User: The target is a DUF1697 domain-containing protein from Methanobacterium, and the binder is a nanobody.
Target sequence: MTTYISMVRGINVGSKRIKMADLRDIYTFLGFKPVKTYIQSGNVIFKSNIDDPDELGQRIAQKIFETYNYHVEIVIRTMEELKTVVQSCPFGNKEVEYLHVTFLSAIPGGDRVRSIDMENINGIKSTEEFKLLSKEIYLYLPEGYGRTKLNNNFFEKKLGLNATTRNWKTVNKLLEIAESL
Starting binder sequence: QVQLVESGGGLVQAGGSLRLSCAASGRTLDDYSVGWFRQAPGKEREIVGAINASGVITYYADSVRGRVTISRDYAQNTVYLQMNSLKPEDTAVYYCAASGGSDSFESILEGDADYWGQGTQVTVSS

Backbone model:
Amino acid sequence: MTTYISMVRGINVGSKRIKMADLRDIYTFLGFKPVKTYIQSGNVIFKSNIDDPDELGQRIAQKIFETYNYHVEIVIRTMEELKTVVQSCPFGNKEVEYLHVTFLSAIPGGDRVRSIDMENINGIKSTEEFKLLSKEIYLYLPEGYGRTKLNNNFFEKKLGLNATTRNWKTVNKLLEIAESL
Amino acid sequence: QVQLVESGGGLVQAGGSLRLSCAASGRTLDDYSVGWFRQAPGKEREIVGAINASGVITYYADSVRGRVTISRDYAQNTVYLQMNSLKPEDTAVYYCAASGGSDSFESILEGDADYWGQGTQVTVSS
């Protein structure tokens, strides 16, 4: 069995309301057990014998649609992938409370990566930094996430991929839950 | 303590319909997942279907999918199993079961429930 972390984008922040107990029961229905959630923002940790993350994401999204009539984007990582994300953080000398990770749905194309070069990004504050590594964008945001232009919409438009962002505390907690599952 | 009492069983002809009721006393089932199980003579008890505590998620075994519906009436503290297009192989004792807690739906799906009813006989004649 492989341990997975799924991040369901856009629930419980607007009109798409799902109780965490019901969200866990959806994963149980699909045979994805044991299962745990962390906070109300769609972080779900589970085990499955299915080795295809795209199949997992499609099954979860389909069940959510069948249950609620919501169209949701889901980003999935294995526990090993999340461990690598934590270990590869390029901001080891920065204060952790200012770190975020944006998780992408796939590896972006090379020409799209070049379009987010710092010289081409209008409105980035001189104190902000980011680094794209594979499917993750590490963010250093000393003035906070709420006021940055380096949000999901910005990267989605530039890269043509789905994106979801978690603060560093949440990323590490998700790994901790996955390792103890 | 929760006590579960099934009712509505009986003799019915193949192709017929029957509604089973599971009435709870002692506590409300508001925070409980509920399952319906059946056991035919000489066979192991098997799940028929389940409904989670909120009523949002339902599960049905493949052998009955499309022919049964589970519903809840929170005001009457009762769970129902509506069975349609009954077949002789549906003949069994039917049990209601309930579990509470954060893993209650999983417990029901695994047949590991906190409370069980006494059962009600359903007999489907050809």
């Amino acid at each position: 069995m492989t341990t997975y972390i799924s991040m369901v984008r856009g629930i419980n922040v607007g009109s798409k309301r799902i109780k965490m107990a019901d969200l866990r029961d959806i994963y149980t229905f699909l045979g994805f057990k044991p299962v745990k959630t962390y906070i109300q923002s769609g972080n779900v940790i589970f085990k499955s014998n299915i080795d295809d993350p795209d199949e997992l994401g499609q099954r979860i999204a389909q069940k959510i649609f069948e249950t609620y009539n919501y169209h949701v984007e889901i980003v999935i990582r294995t526990m090993e992938e999340l461990k690598t994300v934590v270990q590869s953080c390029p901001f080891g000398n920065k204060e952790v409370e200012y770190l975020h990770v944006t998780f992408l749905s796939a590896i972006p194309g090379g020409d799209r990566v070049r379009s987010i070069d710092m010289e081409n990004i209008n409105g980035i504050k001189s104190t902000e930094e980011f680094k794209l590594l594979s499917k993750e964008i590490y963010l250093y945001l000393p003035e906070g996430y709420g006021r940055t232009k380096l949000n999901n919409n910005f990267f989605e438009k530039k890269l043509g991929l789905n994106a979801t962002t978690r603060n560093w505390k949440t990323v590490n907690k998700l790994l901790e839950i996955a390792e103890s599952l | 303590q929760v006590q579960l009492v099934e009712s509505g069983g009986g003799l019915v002809q193949a192709g017929g319909s029957l509604r089973l009721s599971c009435a709870a006393s002692g506590r409300t089932l508001d925070d409980y997942s509920v399952g319906w199980f059946r056991q035919a003579p000489g066979k192991e008890r098997e799940i028929v279907g389940a409904i989670n505590a909120s009523g949002v998620i339902t599960y049905y075994a493949d052998s009955v999918r499309g022919r049964v519906t589970i519903s809840r009436d929170y005001a009457q503290n009762t769970v129902y199993l509506q069975m349609n297009s009954l077949k002789p192989e549906d003949t069994a004792v039917y049990y209601c079961a309930a579990s509470g807690g954060s893993d209650s739906f999983e417990s029901i799906l695994e047949g590991d429930a906190d409370y069980w009813g006494q059962g009600t006989q359903v007999t489907v004649s050809s």
Every structure here is a computed model, and every verdict on binding comes from a predicted interface score, not from a measurement. Numbering both chains straight along the sequences shown, take the double substitution N52S and Y59N, both in the binder's CDR2. If it were adopted, would it be worth keeping for binding purposes?

Advisor: No, predicted binding declines badly with it, so the starting design stays the running best. In that design, binder N52 hydrogen-bonds to target D22 and D25 and lies against D25, while binder Y59 rests on target F29. With S52 and N59 the model finds no placement it can trust. A likely reason is that serine reaches less far than asparagine and N59 offers F29 no aromatic ring, but the pair can't be separated.

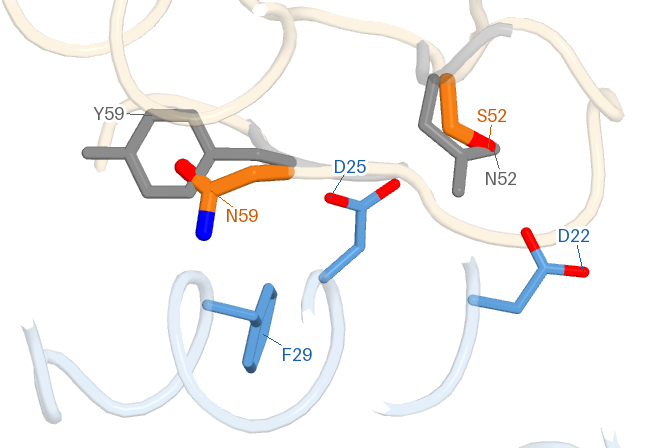
N52S and Y59N in orange over the old side chains in gray, with target D22, D25 and F29 in blue; the variant is laid onto the earlier design's pose. Throughout, dashed lines are the polar contacts of just the one model drawn; the text counts only contacts that most of the models share.

User: Next, I57V with Y59F, again both in CDR2. Is this variant a stronger binder than the running best?

Advisor: No, it is predicted to be equivalent, and the starting design is kept. I57 touches target D25, I26 and F29; V57, one carbon smaller, keeps only the contact with D25. F59 still sits on target F29, as Y59 did. Since F59 lacks tyrosine's hydroxyl, that group is probably not essential here, and the aromatic ring seems to be what counts.

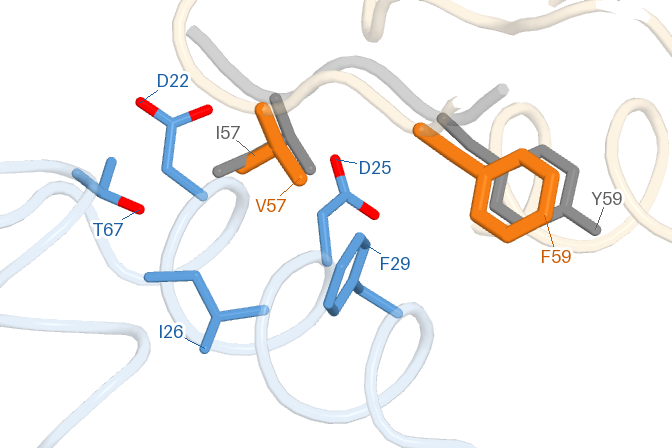
I57V and Y59F beside target D22, D25, I26, F29 and T67.

User: Identify the impact of N52K plus E110D on the binding strength of this binder. The first is in CDR2, the second in CDR3.

Advisor: Predicted binding strength drops sharply, and the running best is unchanged. N52 has its hydrogen bonds to target D22 and D25, and E110 forms a salt bridge with target K33. Neither K52 nor D110 has a dependable modelled position. Lysine's positive charge might have been expected to suit two acidic residues, yet it doesn't rescue the pair; perhaps its longer chain fits poorly where asparagine sat. D110 keeps the negative charge on a shorter side chain, and its share of the loss is unknown.

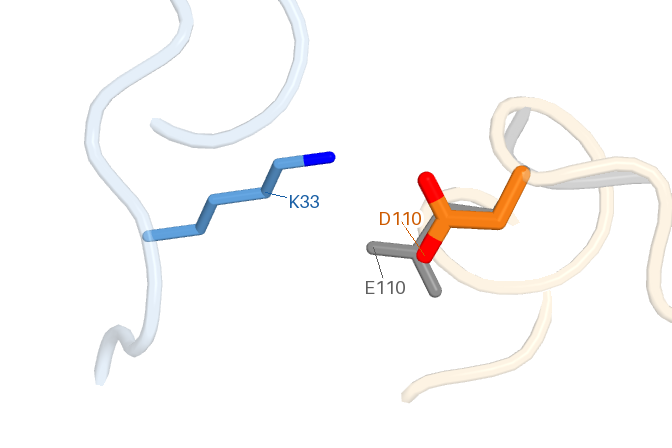
E110D near target K33, with the variant laid onto the earlier design's pose.

User: What about V56T together with T58R, both in CDR2? Would the change be worth keeping for binding?

Advisor: No, binding is predicted to be much weaker, so the starting design carries on. V56 lies against target D22 and Y68, and T58 only grazes target F29. In the variant neither position has a reliable contact. Threonine is close to valine in size but more polar, which may suit the contact with Y68 less well; equally, the bulky, charged R58 could be to blame.

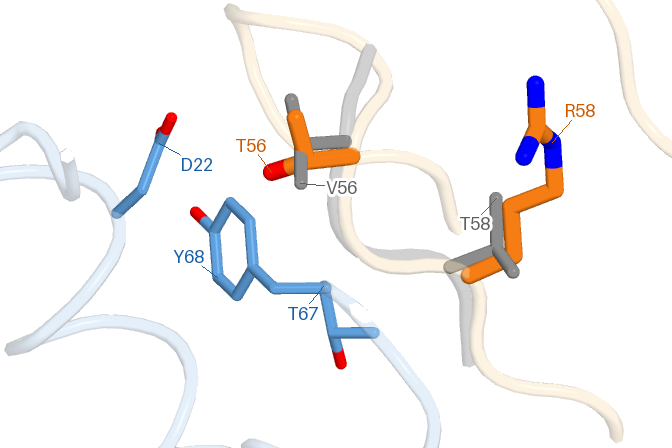
V56T and T58R, with target D22, T67 and Y68.

User: Is the variant with Y59M in CDR2 and L109S in CDR3 a stronger binder than the running best?

Advisor: No, it is predicted to be weaker, and it is set aside. Y59 rests on target F29, and L109 makes only a marginal contact with target T28. Both are lost from any trustworthy model. Methionine is greasy but not aromatic, so it may be a poorer partner for F29 than a ring. L109S also swaps a greasy side chain for a small polar one, so the loss can't be pinned on M59 alone.

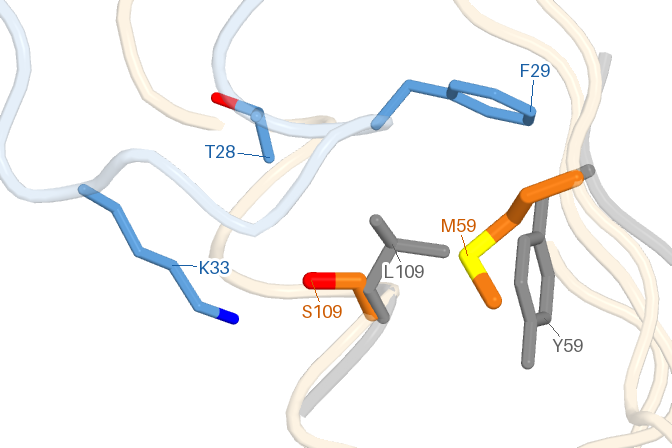
Y59M and L109S, with target T28, F29 and K33.

User: Now a single substitution in CDR2, T58K. What is its impact on binding strength?

Advisor: Predicted binding strength is essentially unaffected, and the starting design remains the running best. T58 has only a glancing contact with target F29, and K58 has the same. Position 58 seems to lie at the margin of the interface, where a long, charged side chain is tolerated but gains nothing.

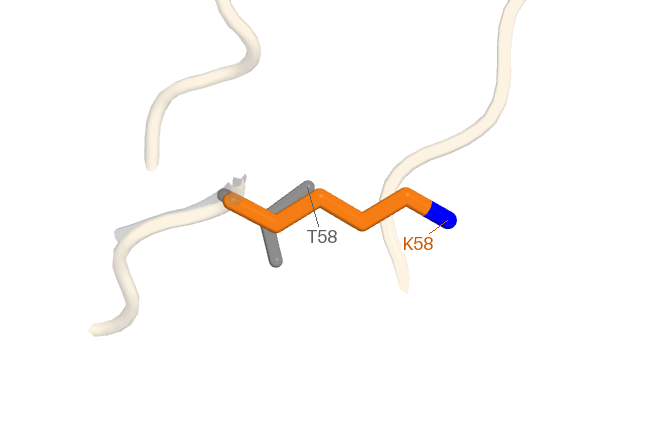
T58K, with no target residue close enough to be drawn.

User: If I57T and Y59D were adopted together in CDR2, would they be worth keeping?

Advisor: No, a large decline in binding is predicted, and the pair is dropped. I57 covers target D25, I26 and F29, and Y59 sits on F29. T57 and D59 are both more polar, and D59 adds a negative charge near a greasy ring, a plausible mismatch. The model gives no confident arrangement for either, and this variant alone can't say which one matters more.

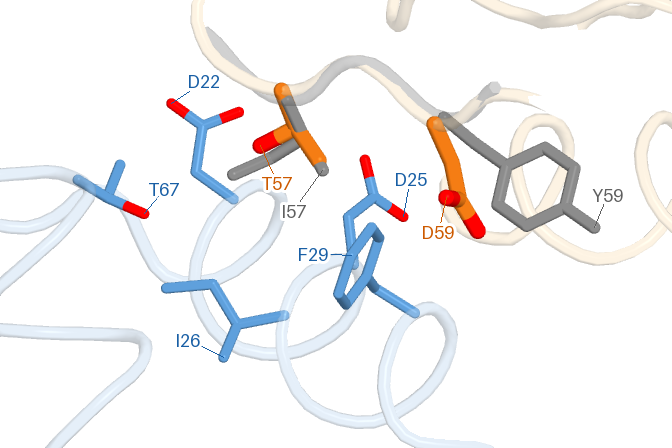
I57T and Y59D around target D22, D25, I26, F29 and T67, with the variant laid onto the earlier design's pose.

User: Is the variant carrying S54Y in CDR2 and F105N in CDR3 a stronger binder than the running best?

Advisor: No, it is predicted to be far weaker, and the running best stands. S54 hydrogen-bonds to target D22, while F105 lies against target D25 and T28. The variant has no well-defined interface in the model. Y54 is much larger than serine, and N105 gives up a greasy aromatic ring for a polar group; either change could plausibly do the damage.

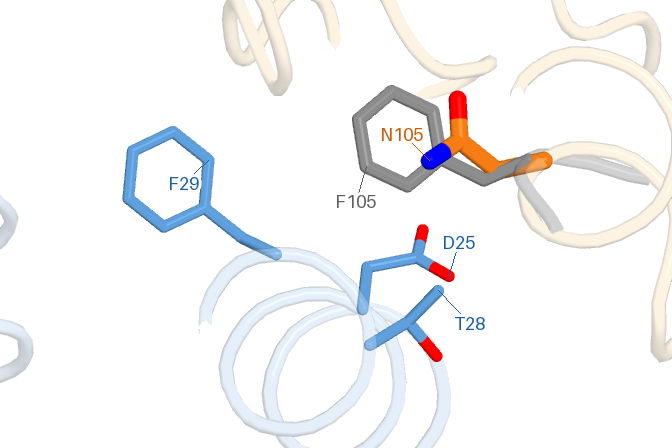
F105N with target D25, T28 and F29, with the variant laid onto the earlier design's pose.

User: Identify the impact of I57Y in CDR2 combined with F105I in CDR3.

Advisor: Binding strength is predicted to fall steeply, so nothing is carried forward. I57 loses its defined contacts with target D25, I26 and F29, and F105 loses those with D25 and T28. Y57 is bulkier than isoleucine and may not fit the same space, while I105 is greasy but has no ring. The two effects remain tangled.

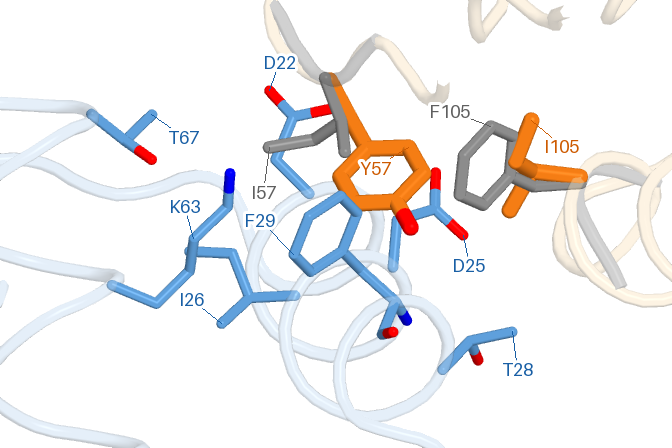
I57Y and F105I among target D22, D25, I26, T28, F29, K63 and T67, with the variant laid onto the earlier design's pose.

User: Then consider I57T alone, still against the starting design. Is it worth keeping?

Advisor: No, predicted binding declines severely, and the starting design is retained. This isolates the position: changing I57 is enough to lose the confident interface, including its contacts with target D25, I26 and F29. Threonine is about the size of valine, and V57 was tolerated alongside F59. The likely difference is polarity, with this spot favoring a purely greasy side chain.

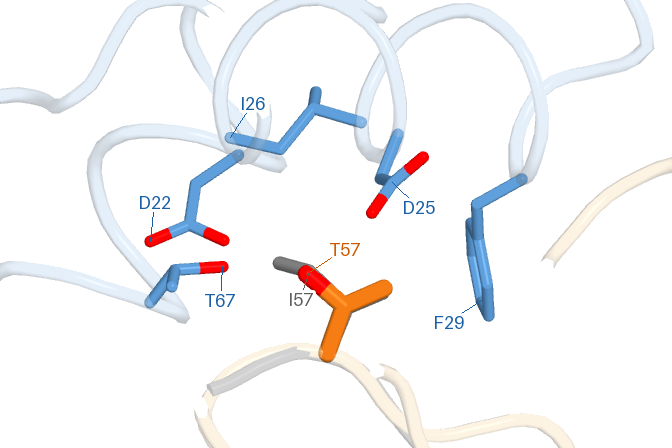
I57T beside target D22, D25, I26, F29 and T67, with the variant laid onto the earlier design's pose.

User: Is the N52Q and F105L variant, with one change in CDR2 and one in CDR3, stronger than the running best?

Advisor: No, it is predicted to be much weaker, and it is not kept. Q52 has the same polar group as N52 on a longer chain, yet the hydrogen bonds to target D22 and D25 are not reliably modelled. L105 is greasy without being aromatic, and F105's contacts with target D25 and T28 go too. Both changes are suspects: side-chain length at 52, and the missing ring at 105.

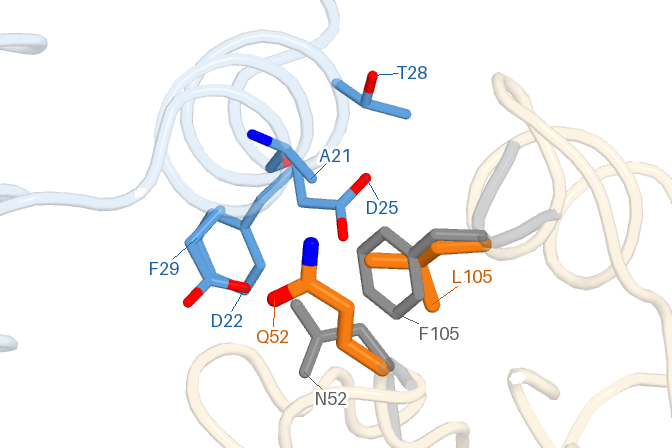
N52Q and F105L near target A21, D22, D25, T28 and F29, with the variant laid onto the earlier design's pose.

User: What do N52K and I57W, both in CDR2, do to binding strength?

Advisor: They are predicted to reduce it greatly, and the starting design is still the one to build on. N52's hydrogen bonds to target D22 and D25 and I57's contacts with D25, I26 and F29 have no dependable replacement. Tryptophan is greasy but far larger than isoleucine, so crowding is a reasonable suspicion. K52 may contribute as well.

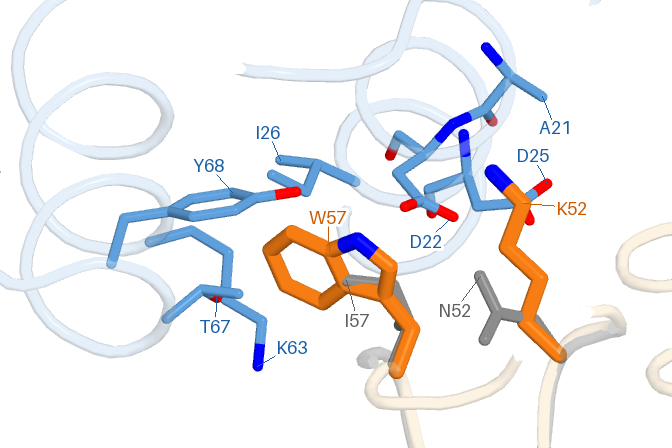
N52K and I57W around target A21, D22, D25, I26, K63, T67 and Y68, with the variant laid onto the earlier design's pose.

User: Turn to CDR3, with S102Y as a single substitution. If adopted, would it be worth keeping?

Advisor: Yes, a large improvement in binding is predicted, and S102Y becomes part of the running best. S102 has no steady contact with the target. Y102 lies against target R24 and K36 and hydrogen-bonds to the backbone of target T37. The bigger aromatic side chain, with its hydroxyl, probably turns an idle position into a working one.

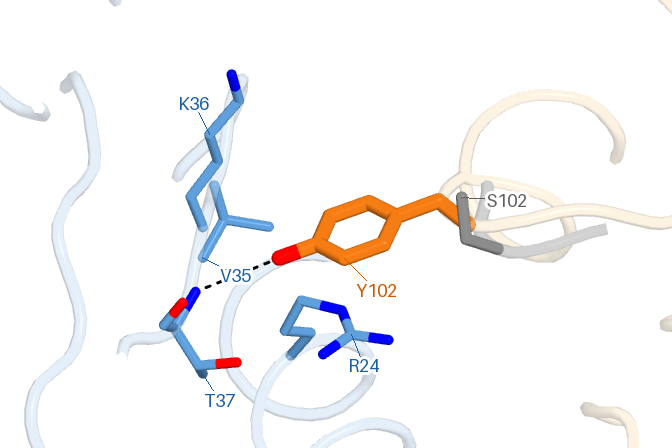
S102Y with target R24, V35, K36 and T37.

User: On that new background, is the S54T and T58K variant, both changes in CDR2, a stronger binder?

Advisor: No, it is predicted to be weaker, so S54 and T58 stay. T54 keeps the hydrogen bond to target D22 and even gains contact with that residue, while K58 still just grazes target F29. The contacts therefore don't explain the loss. T58K alone made little difference in the starting design, which points suspicion at S54T without proving it.

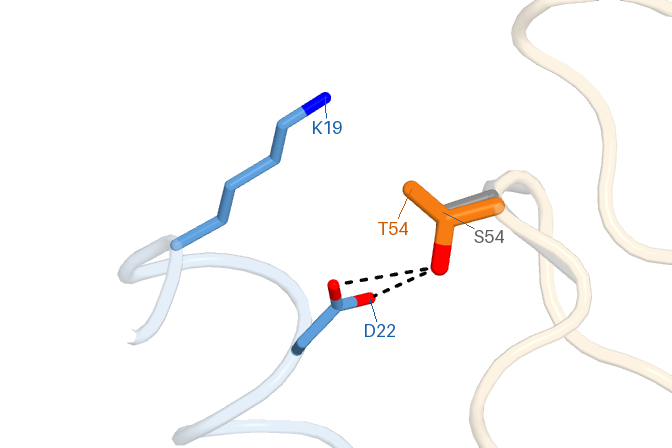
S54T with target K19 and D22.

User: Next, Y59W in CDR2 with D112G in CDR3. How does binding strength respond?

Advisor: It is predicted to increase, and both substitutions are carried forward. W59 sits on target F29 just as Y59 did, with a larger aromatic surface that may help. Neither D112 nor G112 has a steady contact with the target, but the pair was changed together, so D112G can't be ruled out as a contributor.

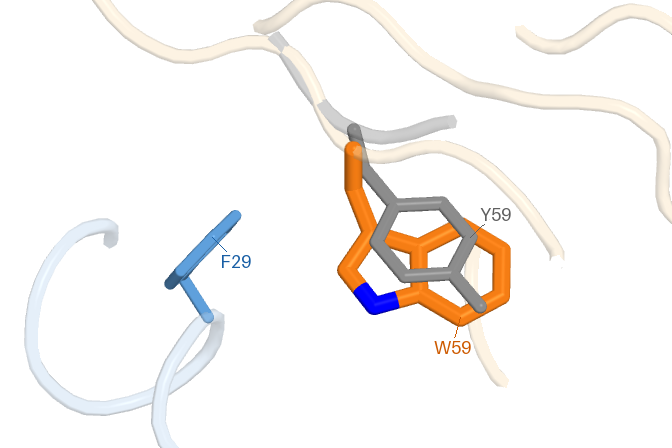
Y59W with target F29.

User: Suppose Y102G and I108L, both in CDR3, were now introduced. Would that be worth keeping?

Advisor: No, predicted binding declines heavily, and Y102 and I108 are retained. G102 has no side chain to replace Y102's contacts with target R24 and K36 or its hydrogen bond to the backbone of T37; only a faint touch on R24 remains. Position 108 has no steady target contact before or after, so the loss at 102 is the likelier cause.

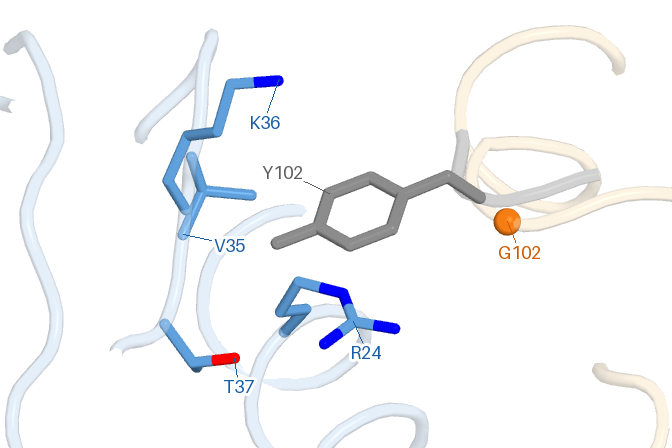
Y102G with target R24, V35, K36 and T37.

User: And D103S with E110S, also in CDR3: is this variant stronger than the running best?

Advisor: Yes, it is predicted to be stronger, and both substitutions are kept. That is surprising from the contacts, because E110's salt bridge with target K33 shrinks to a slight touch from S110, and D103's marginal contact with target V35 disappears. The contacts don't account for the gain, and the two changes can't be separated. The salt bridge at least appears dispensable in this background.

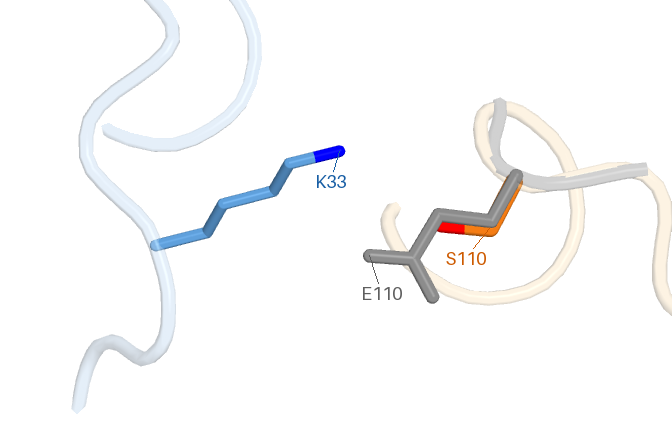
E110S with target K33.

User: Which design ends up best overall, and what does this target want from a binder?

Advisor: The best is the last one, carrying Y59W, S102Y, D103S, E110S and D112G, and it is predicted to bind far better than the start.
Final binder sequence: QVQLVESGGGLVQAGGSLRLSCAASGRTLDDYSVGWFRQAPGKEREIVGAINASGVITWYADSVRGRVTISRDYAQNTVYLQMNSLKPEDTAVYYCAASGGYSSFESILSGGADYWGQGTQVTVSS

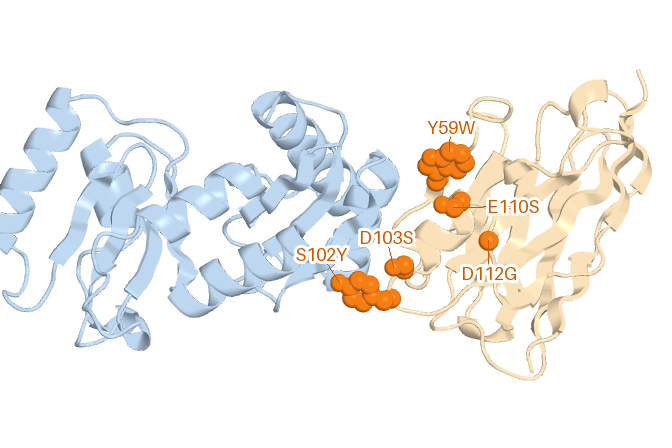
The whole final complex, with the target in pale blue, the binder in pale orange and the side chains that differ from the start as orange spheres.

The predictions favor a CDR2 that pairs polar and greasy contacts. At 52 they favor asparagine, which hydrogen-bonds to target D22 and D25; serine, glutamine and lysine all fared badly, though always alongside another change. At 54, serine's small hydroxyl serves D22, and larger replacements are doubtful. V56 lies against D22, and its one tested replacement, threonine, failed in company with T58R.

Position 57 wants a greasy side chain of moderate size against D25, I26 and F29: valine passes, threonine alone fails, and the bulky aromatics failed in pairs. Position 59 wants an aromatic ring on F29, with tryptophan in the better design and phenylalanine tolerated.

In CDR3, Y102 is the clearest gain, reaching R24, K36 and the backbone of T37. F105 meets D25 and T28, and no replacement without a ring held up, though none was tried alone. E106 touches T28 and K33 and was never varied. An acid at 110 seems unnecessary, since E106 remains near K33. The choices to avoid, on these predictions, are polar residues at 57, non-aromatic ones at 59 and glycine at 102.